Designing a nanobody against a galactitol transporter subunit

The surface covered by this nanobody was a mostly helical patch, where charged and polar side chains lay beside exposed leucines. It belonged to subunit IIB of the galactitol-specific PTS transporter from Bacillota.

The target sequence, possibly one domain of the protein: MKTIIVACGAGVATSTLIVDRLNSLLKNHQIRAKIIQCNLGEIEGHTKYADLIVTSMKLNKNFEIPSITAVSFITGVGQEETESLILSHLNS

The starting nanobody: EVQLLESGGGEVQPGGSLRLSCAASGFTFSTAAMSWYRQAPGKQREWVSTIFGNGNTYYAESVKGRFTISRDNAKNTLYLQMSSLRAEDTAVYYCATFLRTYRGGRRRLDIYWGQGTLVTVKP

Co-folded model of the target and the binder:
Amino acid sequence: MKTIIVACGAGVATSTLIVDRLNSLLKNHQIRAKIIQCNLGEIEGHTKYADLIVTSMKLNKNFEIPSITAVSFITGVGQEETESLILSHLNS
Amino acid sequence: EVQLLESGGGEVQPGGSLRLSCAASGFTFSTAAMSWYRQAPGKQREWVSTIFGNGNTYYAESVKGRFTISRDNAKNTLYLQMSSLRAEDTAVYYCATFLRTYRGGRRRLDIYWGQGTLVTVKP
Repeated sequence: MKTIIVACGAGVATSTLIVDRLNSLLKNHQIRAKIIQCNLGEIEGHTKYADLIVTSMKLNKNFEIPSITAVSFITGVGQEETESLILSHLNS
Repeated sequence: EVQLLESGGGEVQPGGSLRLSCAASGFTFSTAAMSWYRQAPGKQREWVSTIFGNGNTYYAESVKGRFTISRDNAKNTLYLQMSSLRAEDTAVYYCATFLRTYRGGRRRLDIYWGQGTLVTVKP
């Protein structure tokens, strides 16, 4: 089971939208995953037990796990590319 | 039917280069996202790189600056140019694509795999 960090610098509404879209993707693919919703400053505290970071904006700092910027979930443009990238990191 | 056939694997010295190819058929290649994965002995398969139909490219951190993914839509062929190879790059490399399907009444992106091609970087 994978653990996914969802982190946003914007308000709660942006995080909720990304989490809702991510949950729909997981449900459609019958993938079980734990989602941890946090702010950008909290990411480092979760990386030890997480497999993927999904953010609303490009991160300035590299972490030891992969990160994907999912601005397309907010804009509605390029959502399938973002979905493909997320699925790429969940397939083993 | 979807078919993906990798080639170009072999033995190479550290610091060397190889170019992998993946011949694709059975789907519209030009619009499909195409990916490389690899699996080292005793390890889980890991994502390496993806190129989308619009040309956007993405790389795992471990290969950035050393590997270049590309595609030739006229030949329905995906490529991976590997350079500055290291021992940890030794793996079976797989071509893959995500294609939209319907399963249990749901729209999803299913992954399709090639057979793999072995790359060995000797010490």

All structures and outcomes here were predictions, untested by experiment. A script chose the swaps, applying each step to the best design so far, which I'll call the working design. Residues were numbered sequentially along each chain, not by an antibody scheme.

1. We began with N54Y/R108H/L109N. In CDR2, Asn54 grazed target Glu81. In CDR3, Arg108 rested on target His29, while Leu109 made a backbone hydrogen bond to that histidine and lay against target Glu83, Ser84 and Leu87. When it came to these swaps, predicted binding got worse. No reliable pose emerged. Losing the leucine's packing may have hurt, but it was not tested alone.

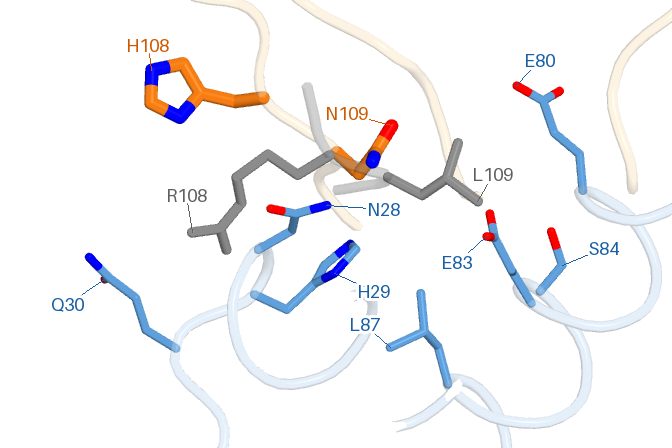
L109N and R108H overlaid on the earlier pose, with old side chains gray, new ones orange, and target residues, including His29 and Leu87, blue. These views use one predicted model apiece and draw its polar contacts as dashes; a bond that most other predictions lack is treated as absent in the text.

2. F52D replaced a CDR2 ring that lay across target Glu81, Ser84 and Leu85. Once the binder carried it, its computed affinity fell. The model could not place the variant confidently, plausibly because aspartate removed nonpolar surface and brought negative charge beside a glutamate.

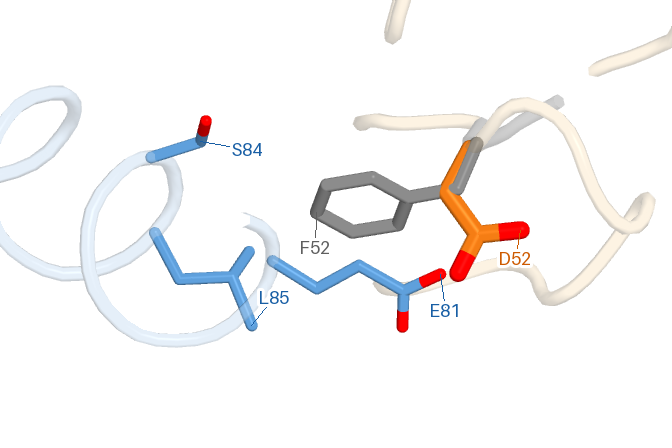
F52D on the earlier pose, with target Glu81, Ser84 and Leu85.

3. Next came T101S/I111L in CDR3. Thr101 had no lasting target contact, and Ile111 only brushed target Asn91. With these installed, the nanobody was predicted to be a far superior binder, and it became the working design. Neither new residue touched the target steadily. Elsewhere, binder Arg107 gained salt bridges to target Glu80 and Glu83, while framework Tyr37 lost its hydrogen bond to the backbone of target Ser88. The benefit was probably indirect, through loop shape, and neither swap could be credited alone.

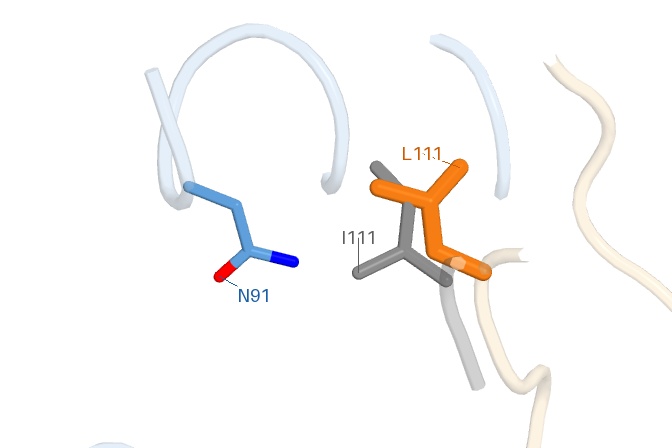
I111L beside target Asn91.

4. G53S added a side chain in CDR2, where the glycine backbone hydrogen-bonded to target Glu81. With this swap made, modelled binding went up, and it was kept. Ser53 preserved the backbone bond and also engaged that glutamate through its hydroxyl, while the backbone of binder Ala33 joined in. A small donor apparently helped complete a cradle for the carboxylate.

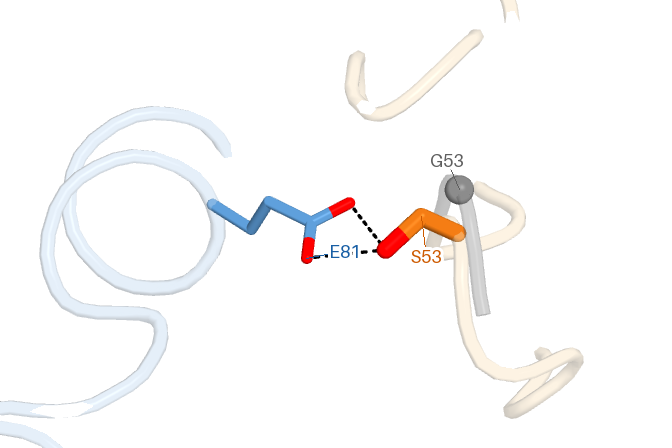
G53S beside target Glu81.

5. F52N changed the CDR2 ring that now rested on target Glu81 and Leu85. Carrying it, the modelled complex appeared far less stable than the working design's. There was no convincing pose. Since neutral asparagine had failed as well as aspartate, the missing ring seemed the common cause.

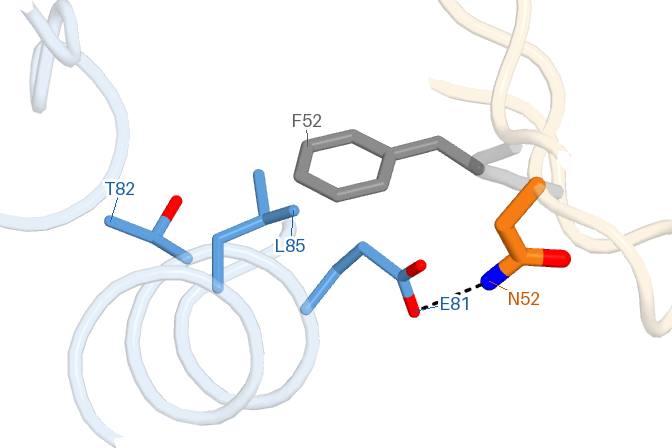
F52N with target Glu81, Thr82 and Leu85.

6. S53Y/R107Q altered the serine bonded to target Glu81, and the CDR3 arginine that paired with target Glu80 and Glu83 while its backbone bonded to target Asn28. The swaps left the predicted hold much looser. No dependable pose remained; crowding by tyrosine, lost salt bridges or both could have been responsible.

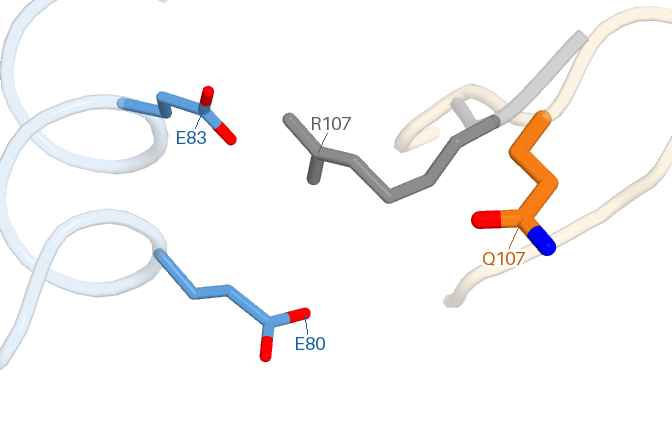
R107Q with target Glu80 and Glu83.

7. In Y58V/L109S, the CDR2 tyrosine had leaned on target Leu85. The leucine had touched target Glu80, Glu83 and Leu87, its backbone bonding to target His29. For this pair, predicted binding got much worse. The binder's placement became uncertain, perhaps because both shorter side chains gave up packing against target leucines.

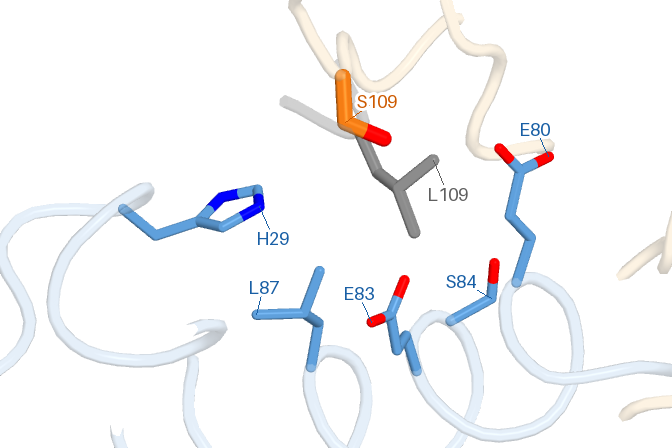
L109S on the earlier pose, near target His29, Glu80, Glu83 and Leu87.

8. S53D/R106Q exchanged the serine that held target Glu81 and a CDR3 arginine lying against the similarly charged target Lys27. When the binder carried both, its expected affinity fell steeply. No pose was trustworthy. Glutamine should have eased the repulsion from lysine, so suspicion fell on the aspartate facing a glutamate.

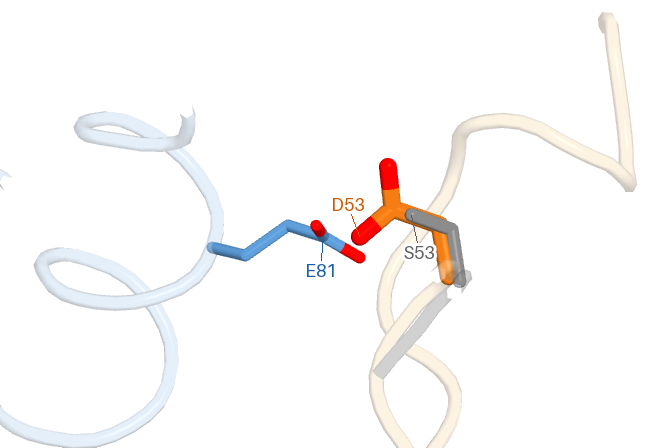
S53D on the earlier pose, beside target Glu81.

9. R100G/R106S/L111E lay wholly in CDR3. Arg100 had formed a salt bridge with target Glu80, Arg106 had adjoined target Lys27, and Leu111 had no steady partner. With these installed, the model gave a far inferior binder. It found no clear pose. Removing arginines while adding glutamate probably suited this acidic helix poorly.

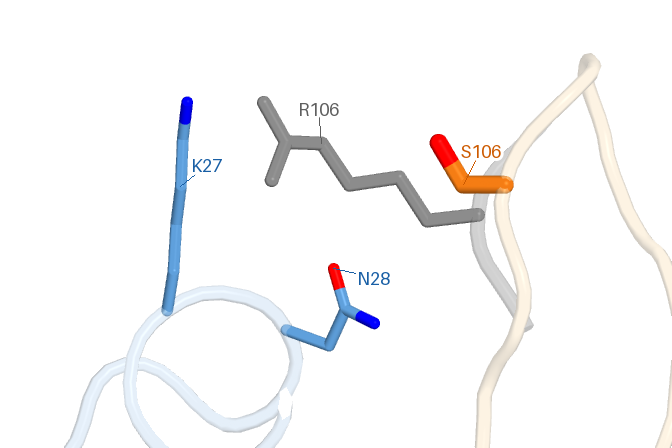
R106S on the earlier pose, with target Lys27 and Asn28.

10. A33K took us to CDR1, where alanine nestled against target Glu81 and bonded to it through the backbone. With lysine there, computed binding went down sharply. The complex had no settled arrangement. Opposite charges might have attracted, but there was probably no room for so long a side chain.

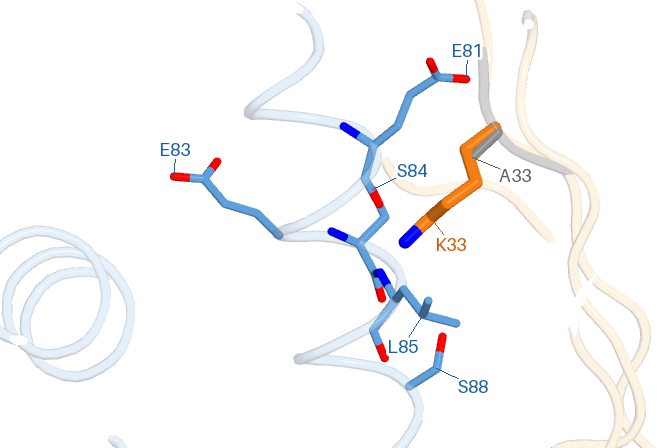
A33K on the earlier pose, near target Glu81, Ser84 and Leu85.

11. A33D put an acid in place of the same alanine against target Glu81. Carrying it, the predicted complex appeared much less stable than the working design's. Again the pose was unresolved. Failure with either charge suggested a tight site, with repulsion perhaps adding to aspartate's cost.

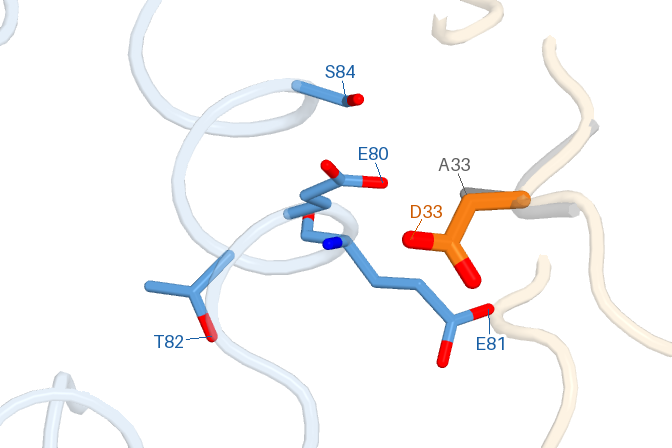
A33D on the earlier pose, near target Glu80, Glu81 and Ser84.

12. A33H/T50E/R100K spanned the CDRs: Ala33 had met target Glu81, Thr50 in CDR2 had touched target Leu85, and Arg100 had paired with target Glu80. The combination left the modelled grip far looser. No credible pose resulted. Histidine's bulk, a charge beside leucine and lysine's shorter reach were all possible causes.

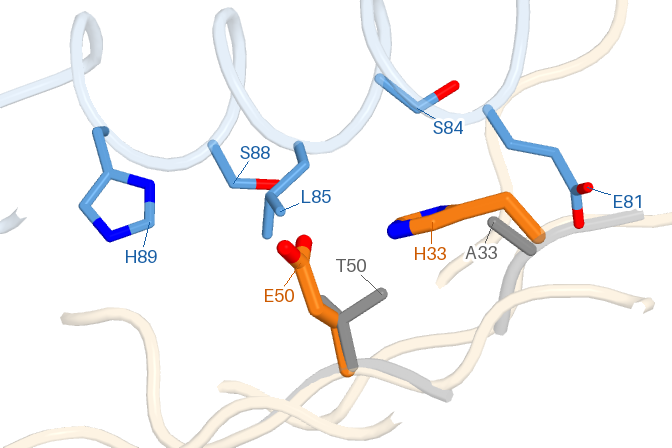
T50E and A33H on the earlier pose, near target Glu81, Ser84 and Leu85.

13. R108G removed the CDR3 side chain resting on target His29. Here, predicted binding got much worse. Glycine hardly reached the histidine, and neighbouring Arg107 lost its salt bridges to target Glu80 and Glu83. Binder Arg106 left target Lys27 and bonded to the backbone of target Asn28, without compensating. Arg108 may therefore have supported the loop's shape as well as making its own contact.

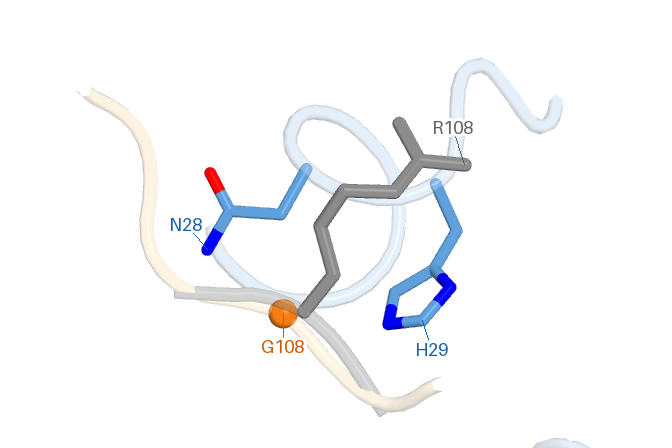
R108G with target Asn28 and His29.

14. S53I/Y58W/R106E changed the binder residues facing target Glu81, Leu85 and Lys27, respectively. With the binder carrying these, its computed affinity fell a long way. It could not be positioned reliably. Glutamate might have suited the lysine, but the lost serine hydroxyl or the added bulk plausibly outweighed any benefit.

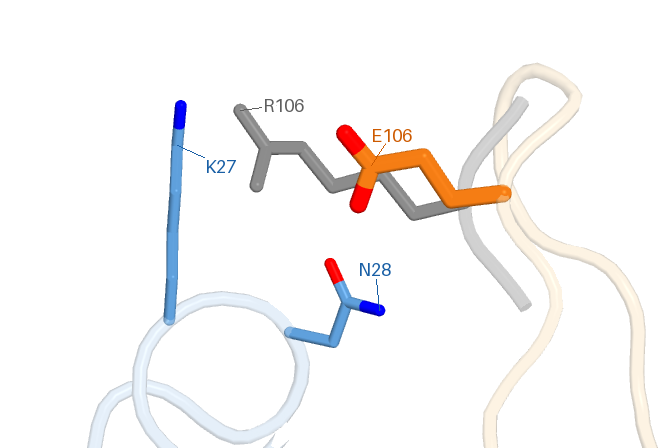
R106E with target Lys27 and Asn28.

15. A33S/S53V/L111V altered the alanine and serine cradling target Glu81, plus a leucine with no regular target contact. With these installed, the nanobody was predicted to be far inferior. The model offered no firm pose. Valine's branched, nonpolar side chain could not replace serine's hydrogen bond, a likely explanation, though the other swaps may have contributed.

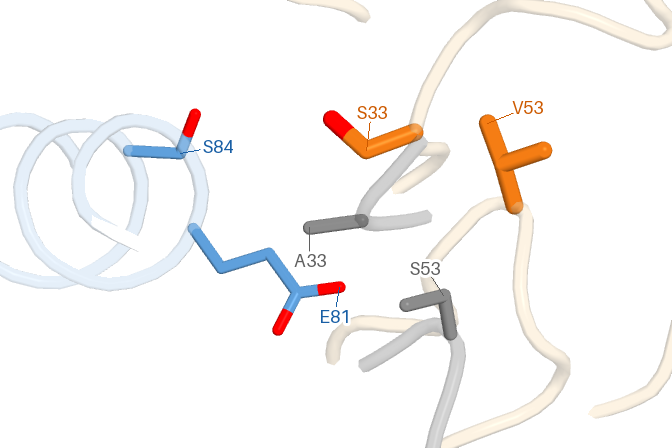
A33S and S53V with target Glu81 and Ser84.

16. In T50M/Y58F/R106Y, the threonine and tyrosine had both touched target Leu85, and the arginine had sat against target Lys27. With these swaps made, predicted binding went up, giving a new working design. Met50 reached target Ser84 as well as Leu85, Phe58 stayed on that leucine, and Tyr106 settled against target Asn28. Broader packing and relief of charge repulsion were both plausible, but their shares could not be separated.

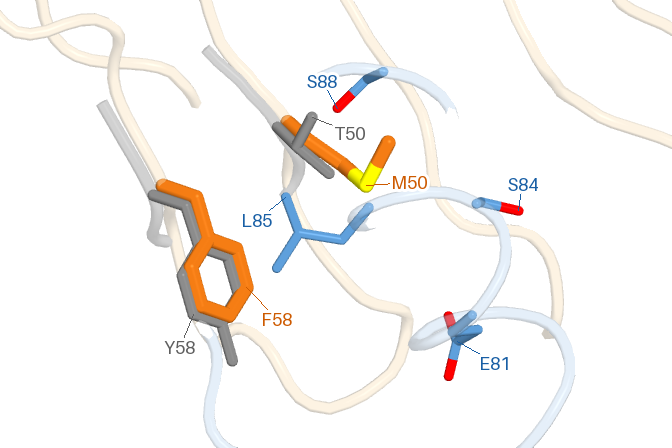
T50M and Y58F near target Ser84 and Leu85.

17. Y106L replaced the new CDR3 ring lying on target Asn28. Carrying it, the modelled complex appeared about as stable as the working design's, so tyrosine stayed. Leucine only skimmed the asparagine, suggesting that close packing there mattered little.

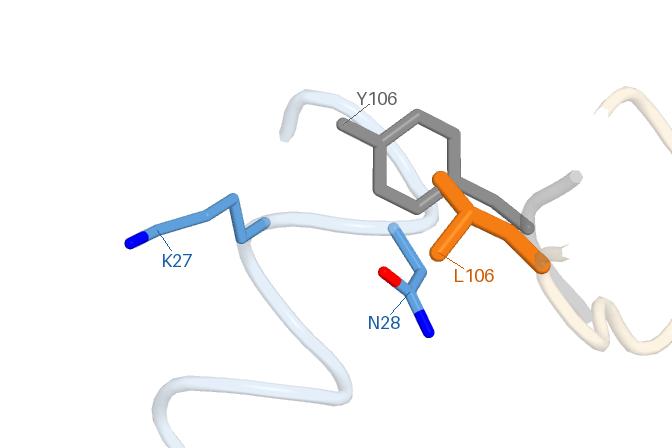
Y106L with target Lys27 and Asn28.

18. S53V/F58Y/F98P changed the serine bonded to target Glu81, the ring on target Leu85, and a CDR3 ring covering target Ser84 and Leu87. It left the predicted hold far looser. No well-defined pose survived. Valine lacked the hydroxyl, while proline removed aromatic surface and may have distorted the loop's base.

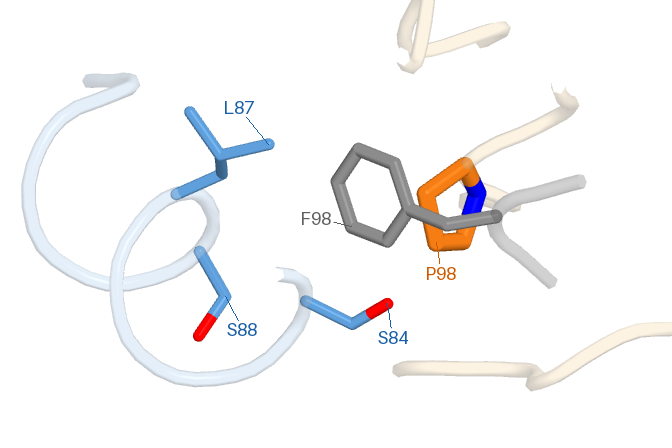
F98P with target Ser84, Leu87 and Ser88.

19. S53D, this time alone, replaced the serine whose backbone and hydroxyl engaged target Glu81. For this swap, computed binding got much worse, and serine was retained. The variant had no reliable pose. Aspartate was thus sufficient for the loss, probably because it set a negative charge where the glutamate needed a donor.

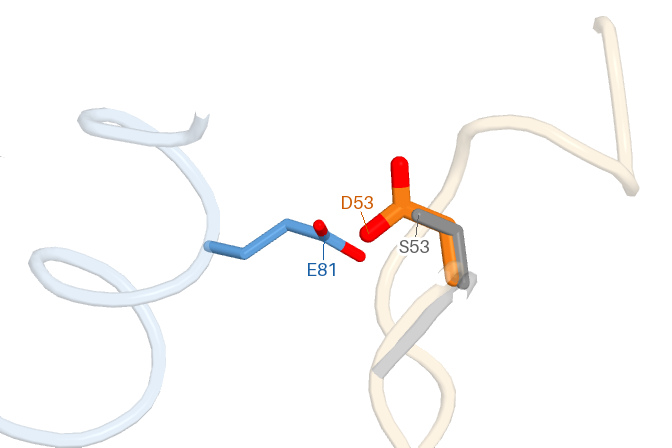
S53D overlaid on the earlier pose, next to target Glu81.

The best design overall came from step 16 and carried T50M/G53S/Y58F/T101S/R106Y/I111L. It was predicted to bind far better than the start, with a confidently modelled interface.

Its sequence: EVQLLESGGGEVQPGGSLRLSCAASGFTFSTAAMSWYRQAPGKQREWVSMIFSNGNTFYAESVKGRFTISRDNAKNTLYLQMSSLRAEDTAVYYCATFLRSYRGGYRRLDLYWGQGTLVTVKP

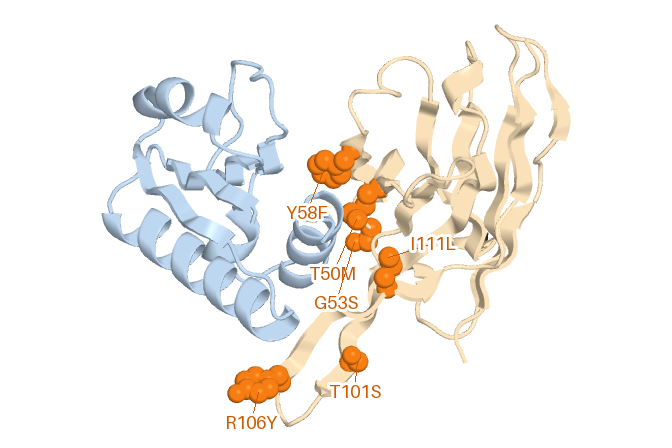
The final complex, with the target pale blue, the binder pale orange and side chains differing from the start as orange spheres.

So what did this target want? Around target Glu81, the predictions favored small, uncharged binder residues offering hydrogen bonds: Ala33 through its backbone, and Ser53 through backbone and hydroxyl. Target Glu80 and Glu83 were instead met by positive charge, with binder Arg107 reaching both and Arg100 the former.

Over the leucines, the predictions favored nonpolar cover: binder Trp47, Met50, Phe52 and Phe58 on target Leu85, and binder Phe98 and Leu109 on target Leu87. They also favored keeping binder Arg108 against target His29, and the Ser101 and Leu111 pair despite its lack of steady contact. Binder position 106 accepted tyrosine or leucine.

The clearest things to avoid in the binder were a small polar residue at 52, either charge at 33, an acid at 53 and glycine at 108. Bulky or branched residues at 53, polar ones at 109 and replacements of Arg100 or Arg107 were also disfavored, though only ever alongside other swaps.